# Side-chain changes in a nanobody against holo-[acyl-carrier-protein] synthase

The target was holo-[acyl-carrier-protein] synthase from Ignavibacteriota.

Target sequence: MVEGVGIDIIEVSRIQKSIEDYGELFKDKVFTREEKAYCSEKPFPYQHYAARFAAKEAFSKATGTGWNDTFSWQEVEVINEASGKPYLRLRGLALKNVGRKRVFLSLSHSGDYVAAVVVIEG

Starting nanobody, numbered sequentially along the chain: DVQLVESGGGSVQAGGSLRLSCAASGKLSSRYVMGWFRQAPGKEREGVAAGNRATGETYYADSVKGRFTVSLDNAENTVYLQMNSLKPEDTALYYCAADSSAIFSLFARADADYWGQGTQVTVSS

Predicted complex (target, then binder):
Amino acid sequence: MVEGVGIDIIEVSRIQKSIEDYGELFKDKVFTREEKAYCSEKPFPYQHYAARFAAKEAFSKATGTGWNDTFSWQEVEVINEASGKPYLRLRGLALKNVGRKRVFLSLSHSGDYVAAVVVIEG
Amino acid sequence: DVQLVESGGGSVQAGGSLRLSCAASGKLSSRYVMGWFRQAPGKEREGVAAGNRATGETYYADSVKGRFTVSLDNAENTVYLQMNSLKPEDTALYYCAADSSAIFSLFARADADYWGQGTQVTVSS
């Protein structure tokens, strides 16, 4: 049974600007070390950063709780399988919030936009 | 409904200081973040500094770190921006913002639930 759905859309250029203008604190607070390593090796790294940002936003919306003082950005990590298929790896309070439920992620990109959908199924 | 009212703007010479304040009238949930954006002529609005009312965490744009300090008075629903060592490039219209999302969402989208009307800061060389 679907218990939550979240969607997010954001411009790649806004994520690029945030990384450039707000420095290490934005990048280091939002993305894990592994996410940064993955994105930085890509030909178009900001597209991949934006996808991860959107995925985490979509997750937050799907839970119905949001971010502030519930769980951190670092606890929600986007991992790509060898095939390129993305999924969410959860830690800490984000994992506890989900419990035994299944979490599905889908990403899409068109032009400057990235979209992410998260479905939580109990 | 919430209204944000800024004050404290003005003109100052380079190296000077100003203190901005922004008071929220009406009910503002403790889950809201409050912060400051600025927009110079011909430029996009950019985040300057913000604070999370629930956790006390603060965040600064690299361009103002070490010179500006944001502080929150949750009892008065007020956010302050102490601006030291001002430079001509700090000249801008400064907006107060309040938003129910994370600080990083606020800064990335440059869009908030509530905005003030802005207060002008002018720094002459």
């Amino acid at each position: 049974m679907v218990e939550g759905v979240g969607i997010d859309i954001i411009e790649v250029s806004r994520i690029q600007k945030s990384i450039e203008d707000y420095g290490e604190l934005f990048k280091d607070k939002v993305f894990t070390r592994e996410e940064k390593a993955y994105c930085s090796e890509k030909p178009f790294p900001y597209q991949h950063y934006a996808a991860r940002f959107a995925a985490k936003e979509a997750f937050s919306k799907a839970t119905g709780t949001g971010w502030n003082d519930t769980f951190s950005w670092q606890e929600v990590e986007v991992i790509n399988e060898a095939s390129g298929k993305p999924y969410l790896r959860l830690r800490g309070l984000a994992l506890k919030n989900v419990g035994r439920k299944r979490v599905f992620l889908s990403l899409s990109h068109s032009g400057d936009y990235v979209a992410a959908v998260v479905v939580i199924e109990g | 409904d919430v209204q944000l009212v800024e004050s404290g703007g003005g003109s100052v010479q380079a190296g000077g200081s100003l203190r901005l304040s922004c008071a929220a009238s009406g009910k503002l949930s403790s889950r809201y973040v409050m912060g400051w954006f600025r927009q110079a002529p011909g430029k996009e609005r950019e985040g300057v500094a913000a604070g999370n009312r629930a956790t006390g965490e603060t965040y600064y744009a690299d361009s103002v770190k070490g010179r500006f300090t944001v502080s929150l008075d949750n009892a008065e629903n007020t956010v302050y921006l102490q601006m030291n060592s001002l430079k001509p490039e700090d000249t801008a219209l400064y907006y107060c913002a309040a938003d129910s999302s994370a600080i990083f969402s606020l800064f990335a989208r440059a869009d908030a639930d509530y905005w003030g009307q802005g207060t002008q800061v002018t720094v002459s060389s």

All structures and effects described here came from computation, and none was measured experimentally.

## Trial 1. Ser101Pro

The change Ser101Pro, in the nanobody's CDR3, was predicted to destabilize the complex severely relative to the starting design, the initial parent. The backbone of Ser101 had formed a hydrogen bond with target Asn68, whereas the variant could not be placed reliably on the target. Proline lacks an amide hydrogen and restricts the backbone, either of which may have disturbed the loop.

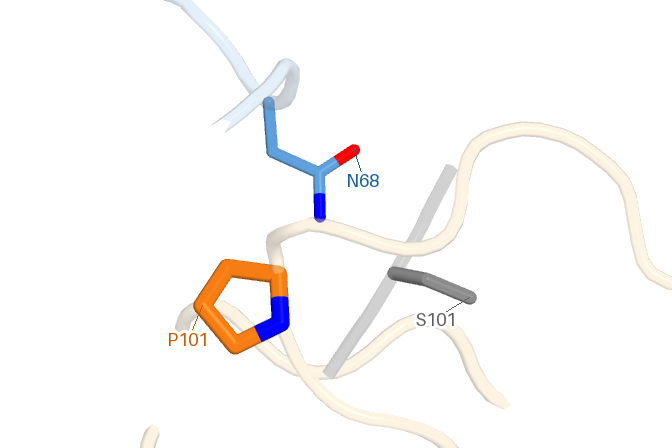
Ser101Pro near target Asn68, with the variant laid onto the parent's pose, the old side chain in gray, the new one in orange and the target in blue. Each close-up shows one of several predicted models, with close polar atoms joined by dashes; only those that persist from model to model count as bonds in the text.

## Trial 2. Tyr59Phe

With Tyr59Phe in CDR2, the modelled interface improved. Tyr59 had rested against target Leu25, while phenylalanine also reached target Tyr22 and Phe26. Removing the hydroxyl probably let the ring settle more fully into this largely nonpolar helical patch. The variant became the parent.

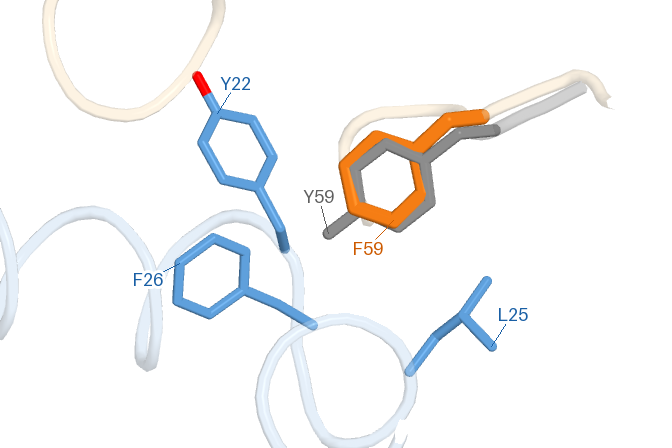
Tyr59Phe with target Tyr22, Leu25 and Phe26.

## Trial 3. Phe59Leu and Ala108Gln

Together, Phe59Leu in CDR2 and Ala108Gln in CDR3 were predicted to be very harmful. In the parent, Phe59 lay against target Tyr22, Leu25 and Phe26, and Ala108 against target Phe53. The variant gave no dependable arrangement from which to read new contacts. Loss of the ring or a polar amide beside Phe53 could each have been responsible.

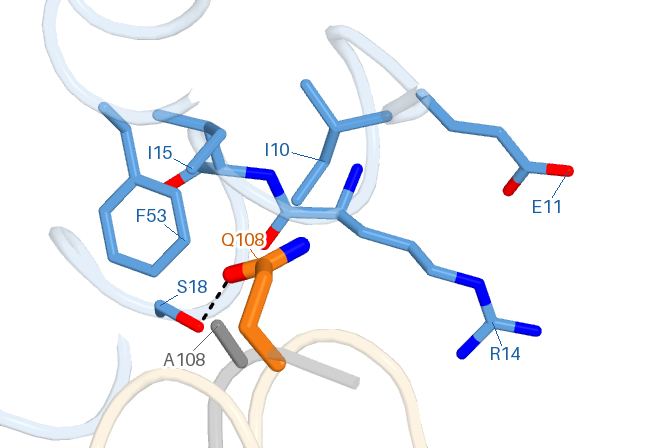
Ala108Gln among target Ile10, Arg14, Ile15, Ser18 and Phe53.

## Trial 4. Phe59Met and Ala102Met

The modelled interaction got weaker when Phe59Met was paired with Ala102Met in CDR3. Met59 still touched target Tyr22 and Phe26 but no longer Leu25, and Met102 met the same target residues as alanine, Trp67 and Trp73. Backbone hydrogen bonds from binder Ser100 to target Asn68 and from binder Arg109 to target Arg14 disappeared, suggesting a shift in CDR3. Neither change was kept.

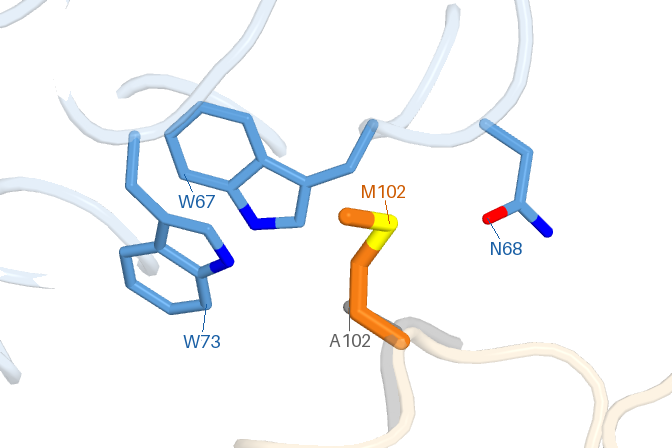
Ala102Met beside target Trp67, Asn68 and Trp73.

## Trial 5. Ala102Ser and Ala108Val

Two CDR3 changes, Ala102Ser and Ala108Val, were predicted to stabilize the complex. Ser102 preserved alanine's packing against target Trp67 and Trp73 and added a hydrogen bond to Trp73. Where Ala108 had touched only target Phe53, Val108 also contacted Arg14, Ile15 and Phe26, and its backbone hydrogen-bonded to Arg14. A small polar group and a modest increase in hydrophobic bulk may both have contributed. The pair was carried into the new parent.

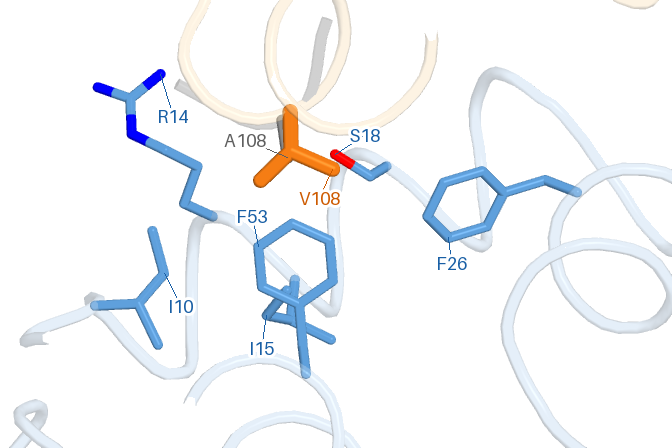
Ala108Val among target Arg14, Ile15, Phe26 and Phe53.

## Trial 6. Phe107Gln and Arg109Asn

Combining Phe107Gln and Arg109Asn in CDR3 was predicted to destabilize the complex greatly. Phe107 had leaned on target Tyr22. Arg109 had formed salt bridges with target Asp8 and Glu57, hydrogen-bonded to the backbone of Ile9 and packed against Ile10. No trustworthy placement emerged for the variant, perhaps because two neutral amides could replace neither the nonpolar surface nor the reach of the original residues.

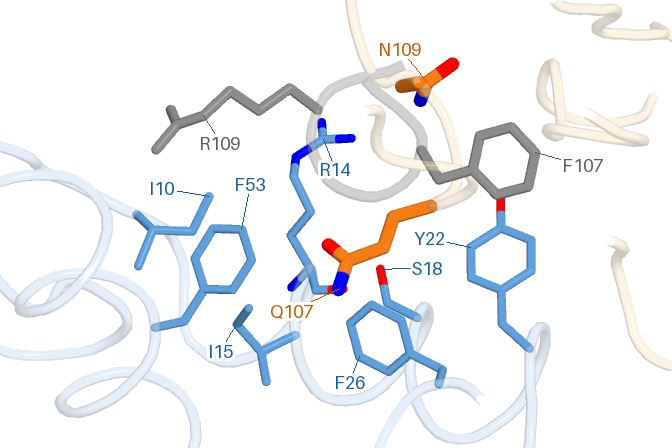
Arg109Asn and Phe107Gln, laid onto the parent's pose, with target Ile10, Arg14, Tyr22 and Phe53.

## Trial 7. Ala54Val and Val108Leu

The modelled interface deteriorated sharply with Ala54Val in CDR2 and Val108Leu in CDR3. Val54 kept alanine's contact with target Asp69 and added Asn68. Leu108 gained target Ile10 but gave up Phe26. Elsewhere, binder Arg31 lost its hydrogen bond to the backbone of target Thr65, as did binder Ser100 its bond to target Asn68. Extra bulk may have displaced the loops, although the local contacts hardly explained so large an effect.

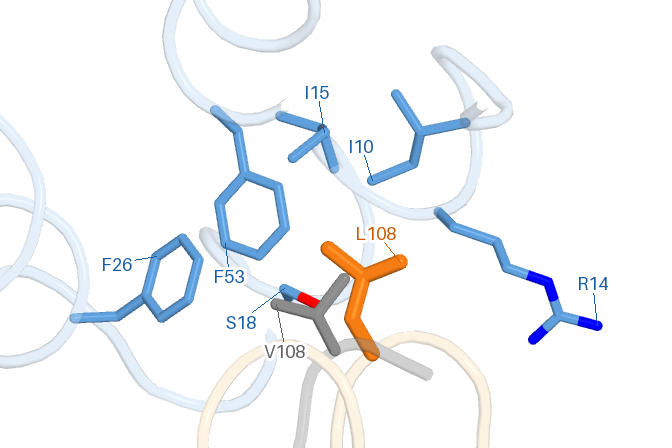
Val108Leu with target Ile10, Arg14, Ile15, Phe26 and Phe53.

## Trial 8. Ser102Tyr

On its own, Ser102Tyr in CDR3 was predicted to be highly harmful. Tyrosine still lay against target Trp67 and Trp73 but lacked serine's hydrogen bond to Trp73. Binder Arg31, Ala54 and Ser100 also lost contacts with target Thr65, Asp69 and Asn68, respectively. Since alanine had been accommodated here without that hydrogen bond, the size of the ring was probably much of the problem.

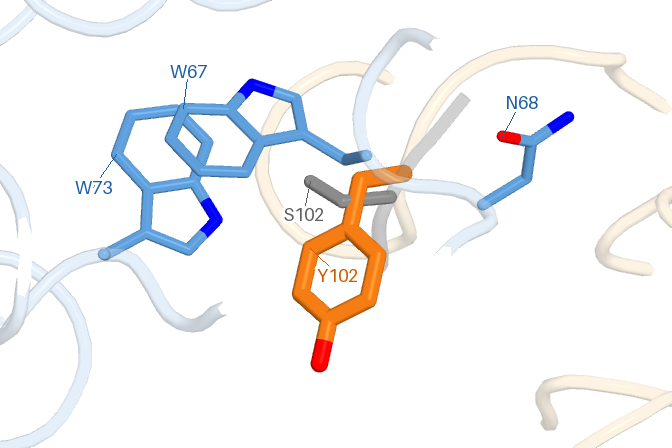
Ser102Tyr beside target Trp67, Asn68 and Trp73.

## Trial 9. Phe59Tyr and Phe104Gln

The reversion Phe59Tyr, together with Phe104Gln in CDR3, made the modelled interaction much weaker. Tyr59 retained the packing of Phe59 and added a hydrogen bond to the backbone of target Phe26. Gln104 touched the same target residues as phenylalanine (Phe26, Lys29, Val30 and Trp73) and hydrogen-bonded to Trp73. However, binder Ser101 lost its bond to target Asn68, and binder Arg109 its salt bridge with target Glu57. The new hydrogen bonds presumably did not repay the cost of burying polar groups in mostly hydrophobic sites.

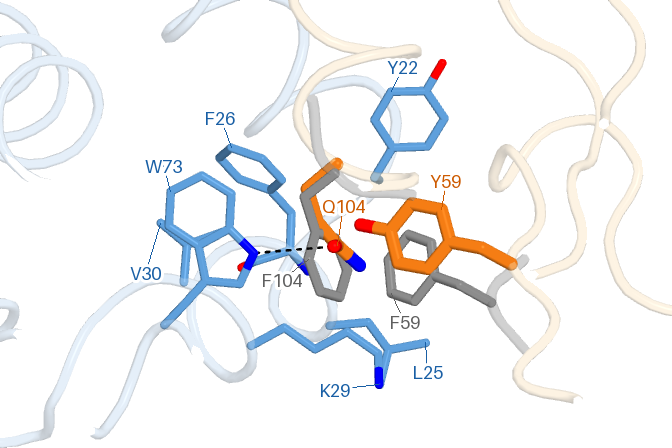
Phe104Gln and Phe59Tyr with target Tyr22, Leu25, Phe26, Lys29, Val30 and Trp73.

## Trial 10. Phe107His and Val108Leu

Phe107His and Val108Leu, adjacent in CDR3, were predicted to destabilize the complex markedly. His107 exchanged packing against target Tyr22 for a hydrogen bond, while binder framework residue Gly47 lost its own bond to that tyrosine. Leu108 kept target Phe26 and Phe53 but packed against Ser18 in place of Arg14 and Ile15. Along with trial 7, this suggested that leucine fitted less well than valine, although neither trial isolated it.

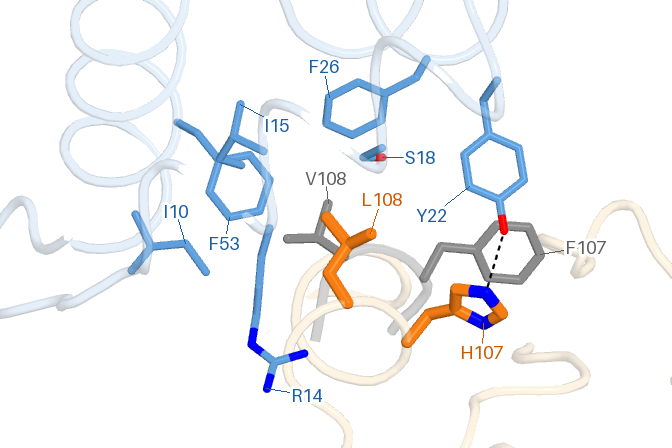
Val108Leu and Phe107His with target Arg14, Ile15, Ser18, Tyr22, Phe26 and Phe53.

## Trial 11. Ser105Arg

After the single CDR3 change Ser105Arg, the modelled interface deteriorated. Serine had hydrogen-bonded to target Glu57. Arginine formed a salt bridge with that glutamate but also approached the positively charged target Lys61, and binder Arg109 lost its own bridge to it. The variant therefore seemed to trade one ion pair for another while adding repulsion.

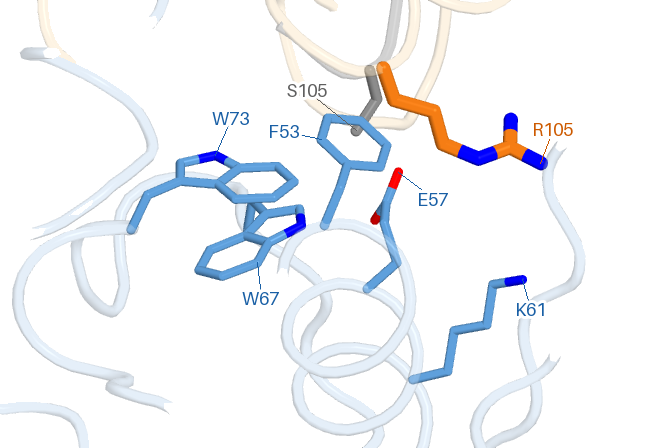
Ser105Arg with target Phe53, Glu57, Lys61, Trp67 and Trp73.

## Trial 12. Phe104Tyr and Phe107Asp

The CDR3 pair Phe104Tyr and Phe107Asp was predicted to be severely harmful. Phe104 had sat among target Phe26, Lys29, Val30 and Trp73, and Phe107 against target Tyr22. The variant's position was too uncertain to assign contacts. A hydroxyl in the first site or a carboxylate in the second could have been costly to remove from water.

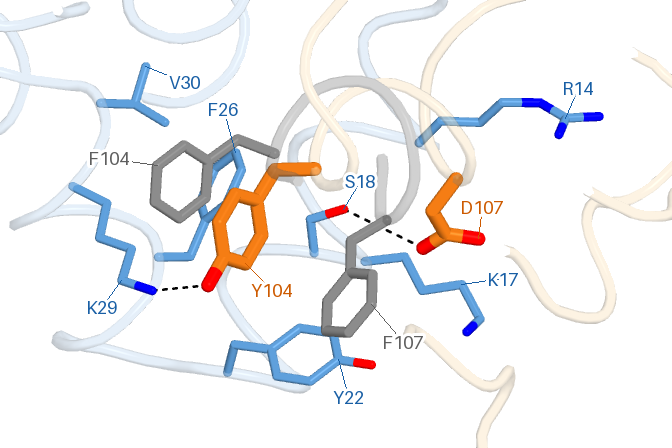
Phe104Tyr and Phe107Asp near target Tyr22, Phe26, Lys29 and Val30.

## Trial 13. Phe59Asp and Arg109Tyr

With Phe59Asp in CDR2 and Arg109Tyr in CDR3, the modelled interaction got far weaker. Asp59 formed a salt bridge with target Lys29 but abandoned Tyr22, Leu25 and Phe26. Tyr109 replaced arginine's salt bridges with a hydrogen bond to target Asp8 and lay against Ile10, Phe53 and Glu57. Binder Ser102 and Phe104 both stopped packing against target Trp73. Lost hydrophobic contact was a plausible cause, but the two changes were not separated.

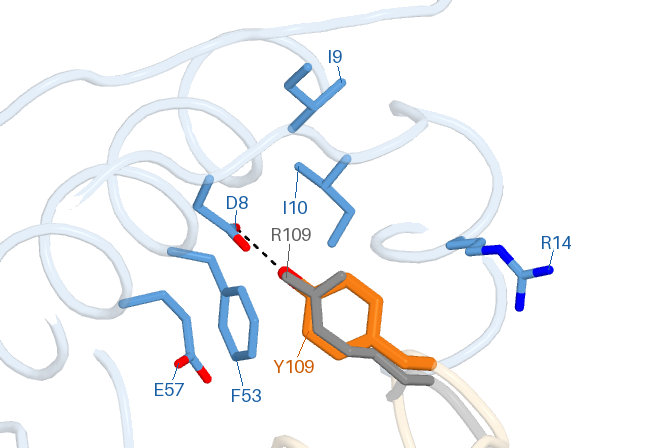
Arg109Tyr with target Asp8, Ile10, Phe53 and Glu57.

## Trial 14. Ser105Leu and Arg109Lys

Introducing Ser105Leu and Arg109Lys into CDR3 caused the modelled interface to deteriorate greatly. Leu105 touched target Phe53 and Glu57 but could not reproduce serine's hydrogen bond to the glutamate. Lys109 kept target Asp8 and Ile10 but lost Glu57 and the Ile9 backbone. The target's Glu57 thus lost two polar partners and gained a nonpolar neighbour, which was probably unfavorable. Hydrogen bonds from binder Arg31 and Asn52 to target Asn68 also disappeared.

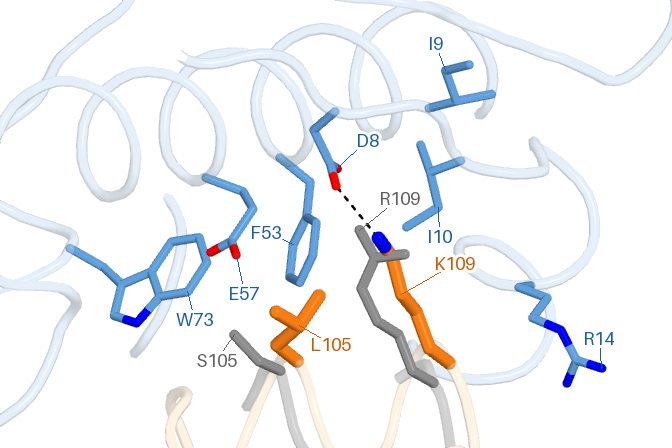
Arg109Lys and Ser105Leu with target Asp8, Ile9, Ile10, Phe53 and Glu57.

## Trial 15. Phe107Leu and Arg109Tyr

Phe107Leu and Arg109Tyr, both in CDR3, were predicted to be helpful in combination. Leu107 maintained the packing against target Tyr22 and added a backbone hydrogen bond to it. Tyr109 gave up arginine's salt bridges but hydrogen-bonded to target Asp8, rested against Ile10, Phe53 and Glu57, and bonded to Arg14 through its backbone. These contacts apparently outweighed the loss of hydrogen bonds from binder Arg31 and Asn52 to target Asn68, and from binder Gly47 to target Tyr22. Because trial 13 also contained Tyr109, Asp59 was the likelier liability there. Both changes were kept.

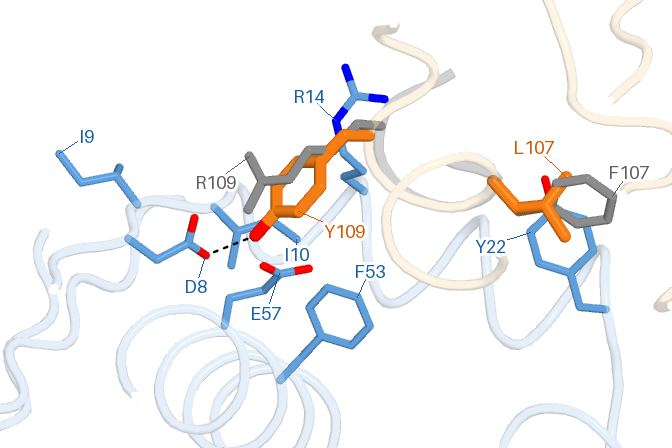
Arg109Tyr and Phe107Leu with target Asp8, Ile10, Arg14, Tyr22, Phe53 and Glu57.

## Final design and target preferences

The best design came from trial 15 and carried Tyr59Phe, Ala102Ser, Phe107Leu, Ala108Val and Arg109Tyr. Its interface was modelled with confidence and was predicted to be far better than that of the starting nanobody.

Final sequence: DVQLVESGGGSVQAGGSLRLSCAASGKLSSRYVMGWFRQAPGKEREGVAAGNRATGETFYADSVKGRFTVSLDNAENTVYLQMNSLKPEDTALYYCAADSSSIFSLLVYADADYWGQGTQVTVSS

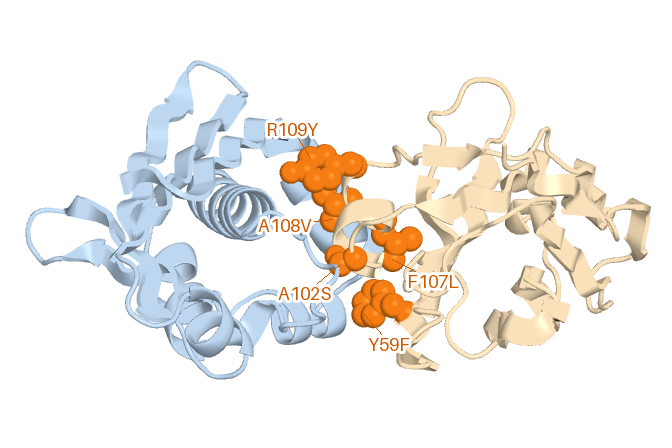
The whole final complex, with the target in pale blue, the binder in pale orange and the side chains that differ from the start as orange spheres.

The predictions favored an interface carried by binder position 59 and CDR3 positions 102 to 109. Its hydrophobic centre placed Phe59 on target Tyr22, Leu25 and Phe26, Phe104 among target Phe26, Val30 and Trp73, Leu107 on target Tyr22, and a compact Val108 beside target Phe26 and Phe53. Small hydrogen-bonding side chains suited positions 102 and 105, facing target Trp73 and Glu57. Position 109 accommodated arginine or tyrosine, each able to reach target Asp8, Ile10 and Glu57, so a positive charge did not appear essential.

The predictions disfavored proline at binder position 101, a bulky ring at 102 and arginine at 105. Less certainly, because the changes came in pairs, they also argued against polar or charged replacements at 59, 104 and 107, aliphatic residues at 59, side chains longer than valine at 108, and stripping target Glu57 of its polar partners. Extra hydrogen bonds and salt bridges were generally favored only when the hydrophobic packing was preserved.